Biochemist: The target is a 4Fe-4S ferredoxin-type domain-containing protein from Geobacter: MVVVGGWVSICFWAWRRGRKGKCVNDKIGPGLYRHYKGNLYRVIGVARHSETEEEVVVYRCLYGDGSLWVRPLVMFAETVTVDGNLVARFERRDEANVSPCIDGNRCKGCGRCVSVCRDRLISLESGEGRKVAVMGERRRCDLCGRCIAECLFGAISLTG

The starting design is a 63-residue minibinder: MKYRRIKFEMEVDEDEAESLIEQAKSRGLVLRIADDDDRPYDSVKKVYMKDGRLVIEAEKAIN

The two are predicted to dock like this:
Amino acid sequence: MVVVGGWVSICFWAWRRGRKGKCVNDKIGPGLYRHYKGNLYRVIGVARHSETEEEVVVYRCLYGDGSLWVRPLVMFAETVTVDGNLVARFERRDEANVSPCIDGNRCKGCGRCVSVCRDRLISLESGEGRKVAVMGERRRCDLCGRCIAECLFGAISLTG
Amino acid sequence: MKYRRIKFEMEVDEDEAESLIEQAKSRGLVLRIADDDDRPYDSVKKVYMKDGRLVIEAEKAIN
Repeated sequence: MVVVGGWVSICFWAWRRGRKGKCVNDKIGPGLYRHYKGNLYRVIGVARHSETEEEVVVYRCLYGDGSLWVRPLVMFAETVTVDGNLVARFERRDEANVSPCIDGNRCKGCGRCVSVCRDRLISLESGEGRKVAVMGERRRCDLCGRCIAECLFGAISLTG
Repeated sequence: MKYRRIKFEMEVDEDEAESLIEQAKSRGLVLRIADDDDRPYDSVKKVYMKDGRLVIEAEKAIN
């Protein structure tokens, strides 16, 4: 076990395990993050404002309407004070404990989420006189959030 | 109401770029901009590839 090489091991480890995204030194990159208020987001990447050259993080909320957000990189990476404690505004999350959830009470059975899922993990099932979307093998989900953004009823989220 | 055009350019893997471009064409994308006062707002006009980079063009309202 390499103590000083913890960063080297992490970067090497992530690269060797086939994780998407770049090897960074505590830098913000693509991946799953949790906001200090508890909600999950997927960072798509770091962009540059074409005129000011300010770096911003582009990320998607994994709940609600699945909208994209842009925030200055410095602000994204800062710590905040919550109840007297310093916490990261956004903390990188391990994807292993995060799973998709479809709220059958909100779902209207329109099928839009089925159409956008590249892994074909969503199907419509009929029951009790109505159609609802049902998530299949959740381990195959890449946590992209496309279905969340497509749903008009806020029925889909990623939770962990 | 007046608007300022905003353009962001980024490297992104090909699958993610394709997804964003497809969503912009089909349903449209909602982009919220959080700044120092944390006031989001929104209007993605175009998403496309230029010289190997993803470009997001949006508008932000100004007073």

How does it sit?

Structural biologist: Its first strand pairs with the backbone of target Arg48 and Ser50, its second with Leu68 and Val70. Binder Phe8, Met10, Leu20 and Leu31 cover a hydrophobic patch, while the first helix faces several target arginines. All structures, gains, losses and ties here are computed estimates rather than measurements.

Biochemist: Which way does affinity move with the binder replacements Phe8Ala/Leu20Gln/Ile33Leu?

Structural biologist: Sharply downward, by prediction, with no reliable placement. Phe8 covers target His49, Val56 and Val70, and Leu20 meets target Ile44 and Leu68. Shrinking one and making the other polar probably undermines that hydrophobic cover.

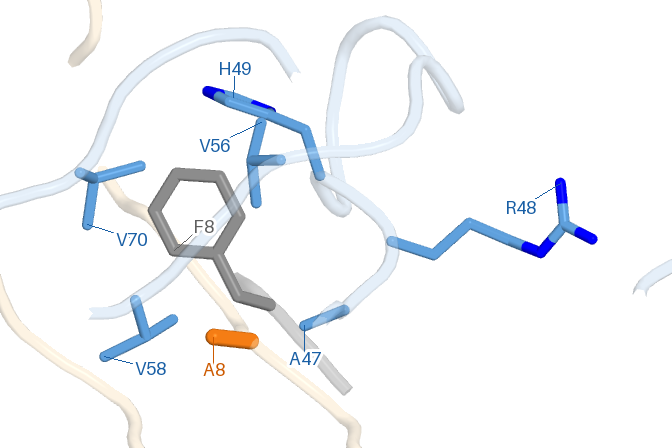
Phe8Ala is shown with the old side chain gray, the new orange, and target residues including His49, Val56 and Val70 blue. Dashes in these pictures mark polar contacts in a single prediction; the text goes by what most predictions agree on, which may be fewer bonds.

Biochemist: Which binds more tightly, Glu16Gln/Leu29Gln/Arg32Lys or the baseline?

Structural biologist: The baseline, by a wide predicted margin. Gln29 only grazes target Leu68, Lys32 lacks arginine's salt bridge to target Asp65, and binder Val30 loses its backbone bond to Leu68. The strand pairing may be fraying.

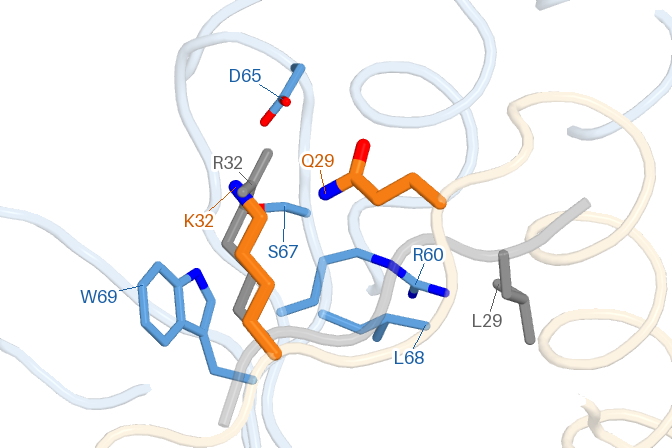
Arg32Lys and Leu29Gln appear near target Asp65, Leu68 and Trp69.

Biochemist: Would Glu16Lys/Arg32Tyr/Ile33Val bind more weakly or more strongly?

Structural biologist: More weakly, the prediction says. Lys16 leaves target Ile44, and Tyr32 keeps the backbone pairing but loses the bonds to target Asp65 and Ser67. Either loss could matter.

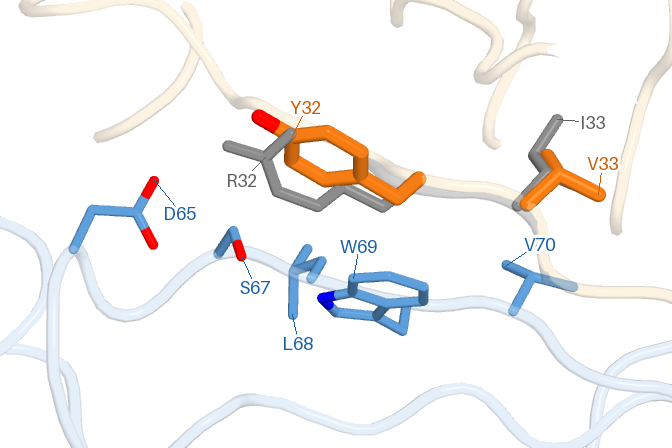
Arg32Tyr and Ile33Val appear near target Asp65, Trp69 and Val70.

Biochemist: Your call on Arg4Lys/Gln23Glu/Ala34Ile: keep, cut or indifferent?

Structural biologist: Keep; predicted binding improves, making this the baseline. Glu23 turns a hydrogen bond to target Arg60 into salt bridges with Arg60 and Arg146. Ile34 offers a larger side chain to target Trp69 and Arg71, while Lys4 hardly reaches the target. Both charge and packing may contribute.

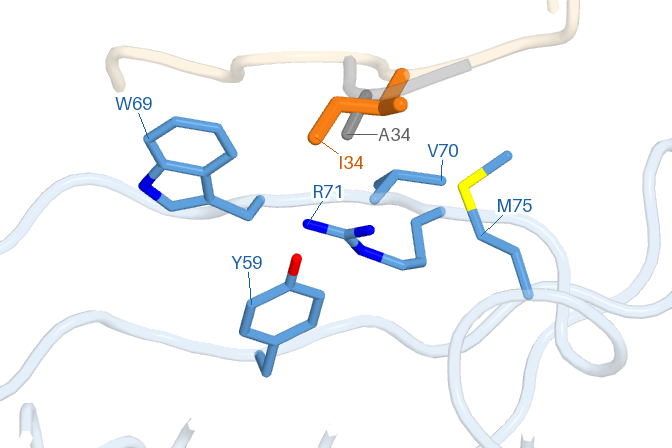
Ala34Ile appears beside target Trp69, Arg71 and Met75.

Biochemist: Where does affinity go with Phe8Tyr/Ser19Asp/Pro40His?

Structural biologist: Upward in the model, so this becomes the baseline. Asp19 forms salt bridges with target Arg118 and Arg146, which serine only brushes. Tyr8 retains phenylalanine's partners and His40 makes no lasting contact, so the new charge is the likeliest cause, though it isn't isolated.

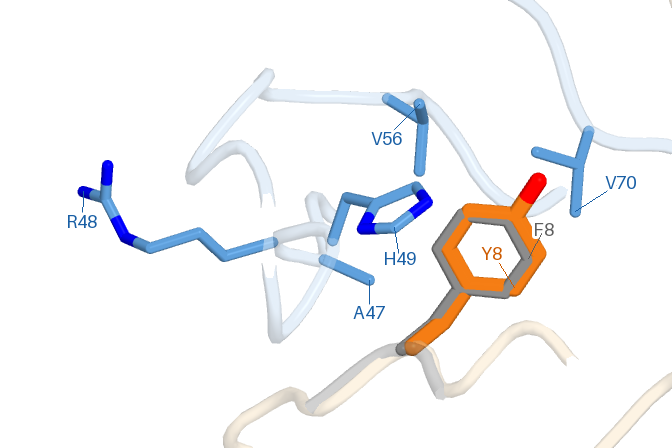
Phe8Tyr appears against target His49, Val56 and Val70.

Biochemist: Between Lys7Ala/Glu23Pro/Val30Pro and the baseline, which holds tighter?

Structural biologist: The baseline is predicted to. Ala7 and Pro30 preserve their backbone bonds, but Pro23 gives up the bridge to target Arg60. Proline may also distort the helix.

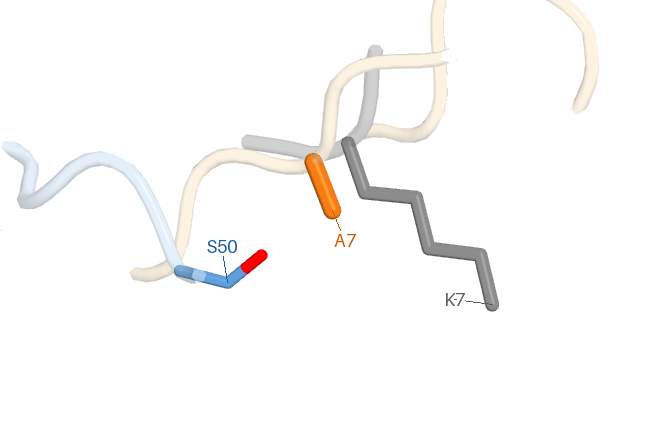
Lys7Ala appears beside target Ser50.

Biochemist: Is Lys7Arg/Arg53Leu/Glu59Leu weaker or stronger?

Structural biologist: Probably neither; computed binding is roughly equal, and the baseline stays. Position 7 bonds to target Ser50 through its backbone, which arginine also supplies. The other two positions make no lasting target contact.

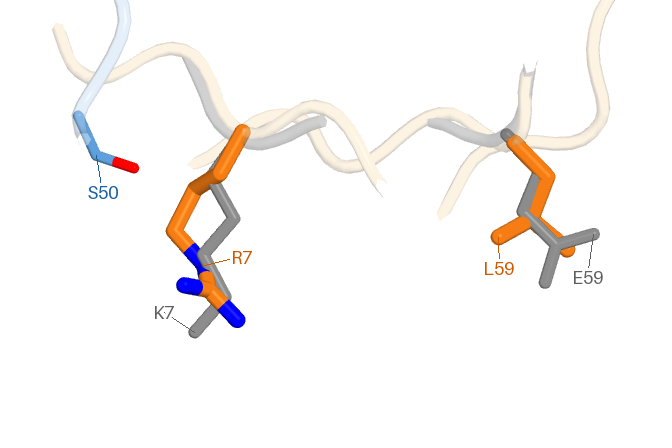
Lys7Arg and Glu59Leu are shown with target Ser50.

Biochemist: Keep, cut or indifferent on Tyr8Phe/Asp19Ala/Glu23Gln?

Structural biologist: Cut; modelled binding worsens. Phe8 keeps the same partners, but Ala19 loses the bridges to target Arg118 and Arg146, and Gln23 only hydrogen-bonds to target Arg60. This basic surface seems to prefer acids.

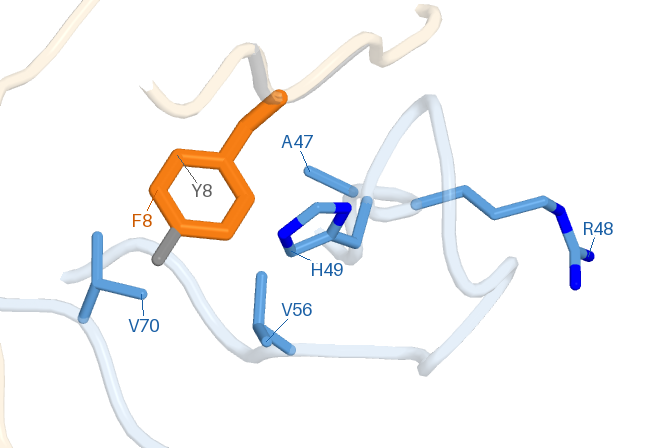
Tyr8Phe appears against target His49, Val56 and Val70.

Biochemist: Which direction does Tyr8Leu/Leu20Ile/Leu31Lys take affinity?

Structural biologist: Steeply downward, as computed. Leu8 and Ile20 retain their partners, whereas Lys31 abandons target Leu68 and Val70. A charged side chain probably suits that greasy spot poorly.

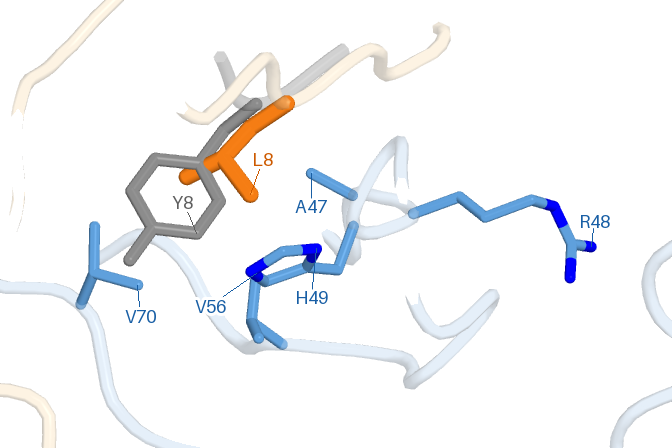
Tyr8Leu appears against target His49, Val56 and Val70.

Biochemist: Compare Tyr8Lys/Met10Gln/Ile33Trp with the baseline: which binds better?

Structural biologist: The baseline is strongly favored in the prediction, and the variant's placement is uncertain. Met10 normally lies across target Ile44 through Ala47 and Val58. Polar replacements there and at position 8 plausibly spoil the hydrophobic center, though bulky Trp33 could contribute.

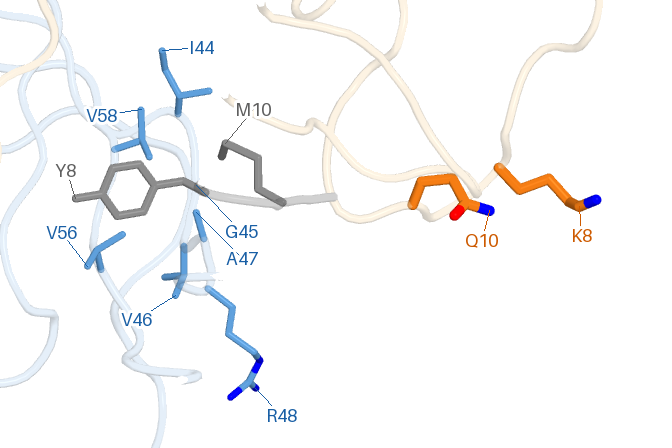
Met10Gln and Tyr8Lys are overlaid on the baseline pose near target Ile44, Val56 and Val58.

Biochemist: Would Tyr8His/Met10Gly/Leu31Ile be stronger or weaker?

Structural biologist: Much weaker is the expectation, with no dependable docking. Glycine removes methionine's packing and may loosen the strand, while histidine offers the target's valines a more polar ring. Ile31's share is unclear.

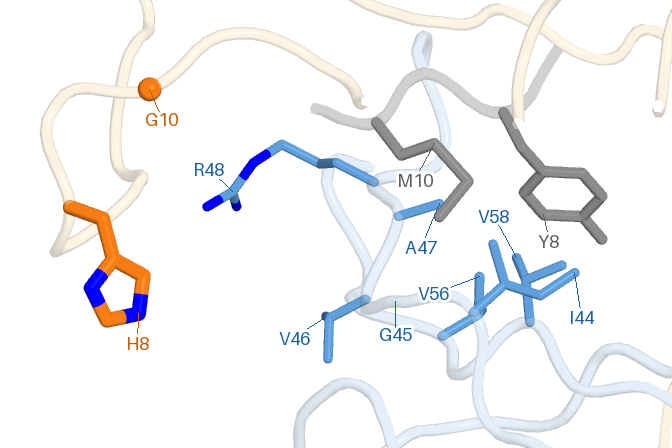
Tyr8His and Met10Gly are overlaid on the baseline pose near target Ala47, Val56 and Val58.

Biochemist: What's the call on Glu23Gln/Val30Ile/Asp38Leu?

Structural biologist: Cut; predicted binding drops. Gln23 again reduces the bridge with target Arg60 to a hydrogen bond, and binder Arg27 loses its bridge to target Glu150. Ile30 keeps its contacts and Leu38 sheds only marginal ones, suggesting that charge pairing matters.

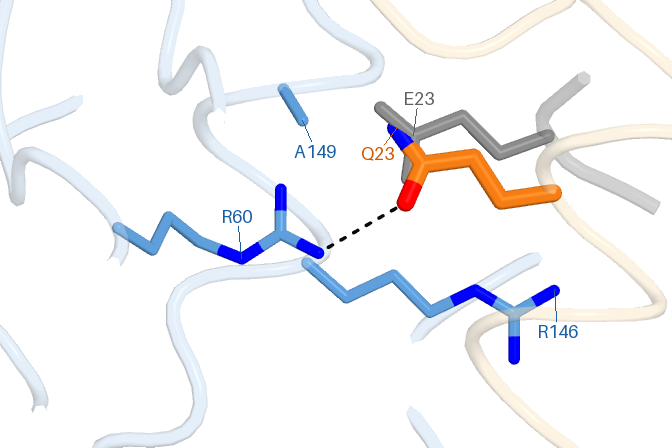
Glu23Gln appears near target Arg60, Arg146 and Ala149.

Biochemist: How does affinity move with Glu23Leu/Arg27Phe/Ile56Val?

Structural biologist: Far downward in the model, which cannot place the binder convincingly. Leucine and phenylalanine cannot make the baseline's salt bridges to target Arg60 and Glu150, which likely help anchor the helix.

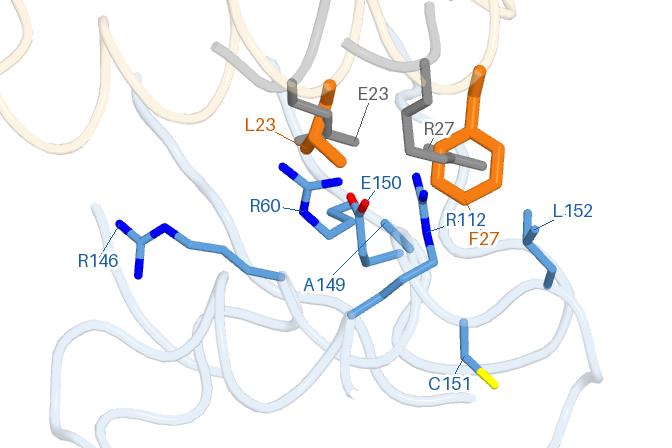
Arg27Phe and Glu23Leu appear near target Arg60, Arg146 and Glu150.

Biochemist: Which is tighter, Val12Thr/Leu29Phe/Ile34Ala or the baseline?

Structural biologist: The baseline, by a large computed margin. All three positions keep their partners, so contacts explain little. Binder Val30 does lose its backbone bond to target Leu68, as it does alongside Leu29Gln, hinting that Leu29 helps position the loop.

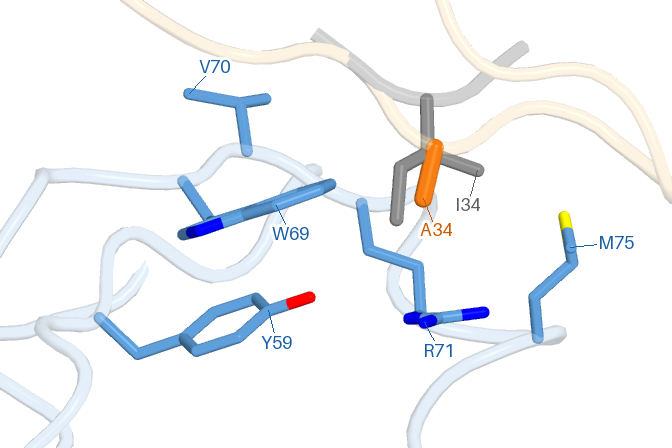
Ile34Ala appears beside target Trp69, Arg71 and Met75.

Biochemist: Weaker or stronger with Met10Phe/Leu20Gly/Arg27Gln?

Structural biologist: Far weaker, by prediction, with no trustworthy pose. Glycine removes Leu20's packing against target Ile44 and may destabilize the helix. Gln27 cannot form a salt bridge to target Glu150, and rigid Phe10 may fit poorly.

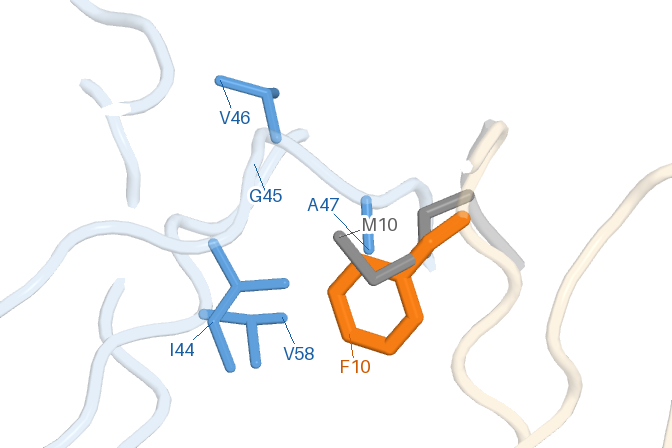
Met10Phe is overlaid on the baseline pose near target Ile44, Ala47 and Val58.

Biochemist: Would you keep or cut Met10Ile/Glu16Gln/Asp35Val?

Structural biologist: Cut; binding is expected to worsen. Ile10 loses target Ile44 and Val46, perhaps lacking methionine's reach. Gln16 drops a bridge to target Arg42, and binder Asp19 drops one to target Arg146. Val35 loses only a glancing contact.

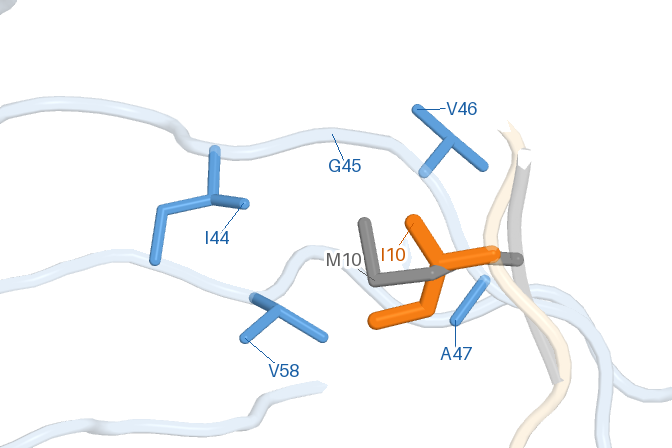
Met10Ile appears near target Ile44, Ala47 and Val58.

Biochemist: Which way does affinity go with Glu16Gln/Asp19Ala/Ile34Ala?

Structural biologist: Downward, as modelled. Ala34 keeps its partners, but neutralizing the two acids removes bridges to target Arg42, Arg118 and Arg146, a plausible cause.

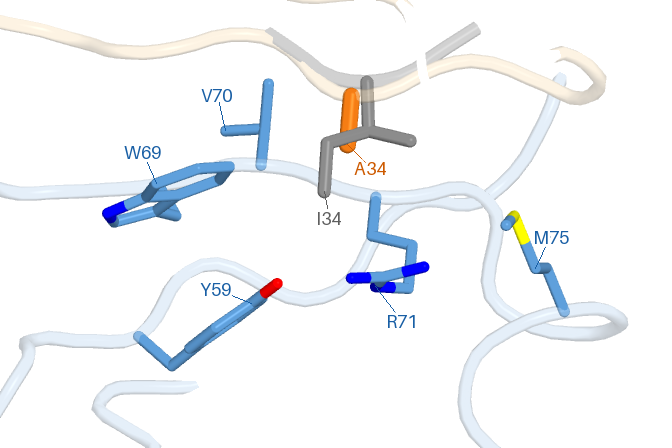
Ile34Ala is shown with target Tyr59, Trp69 and Arg71.

Biochemist: Which design comes out best?

Structural biologist: The one carrying Arg4Lys/Gln23Glu/Ala34Ile and Phe8Tyr/Ser19Asp/Pro40His, with a confidently modelled interface and better predicted binding than the start: MKYKRIKYEMEVDEDEAEDLIEEAKSRGLVLRIIDDDDRHYDSVKKVYMKDGRLVIEAEKAIN

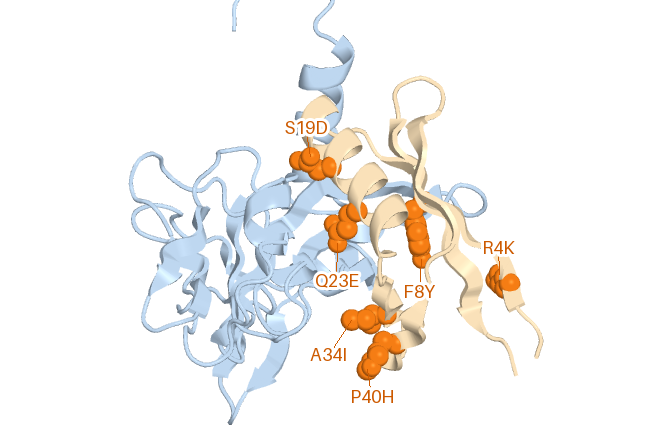
The final complex shows the target pale blue, the binder pale orange, and side chains differing from the start as orange spheres.

Biochemist: What does this target want from a binder?

Structural biologist: The predictions favor two backbone-paired strands around a hydrophobic center. On the binder, that means tyrosine or phenylalanine at 8, methionine at 10, leucines at 20, 29 and 31, and probably isoleucine at 34. They also favor acids at 16, 19 and 23 facing the target's arginines, and arginines at 27 and 32 facing target Glu150 and Asp65. Because replacements come in groups, each preference is an inference. The predictions argue against small or charged residues in the center, neutralized helix acids, proline or glycine within the helix, and disturbing the loop that pairs with target Leu68.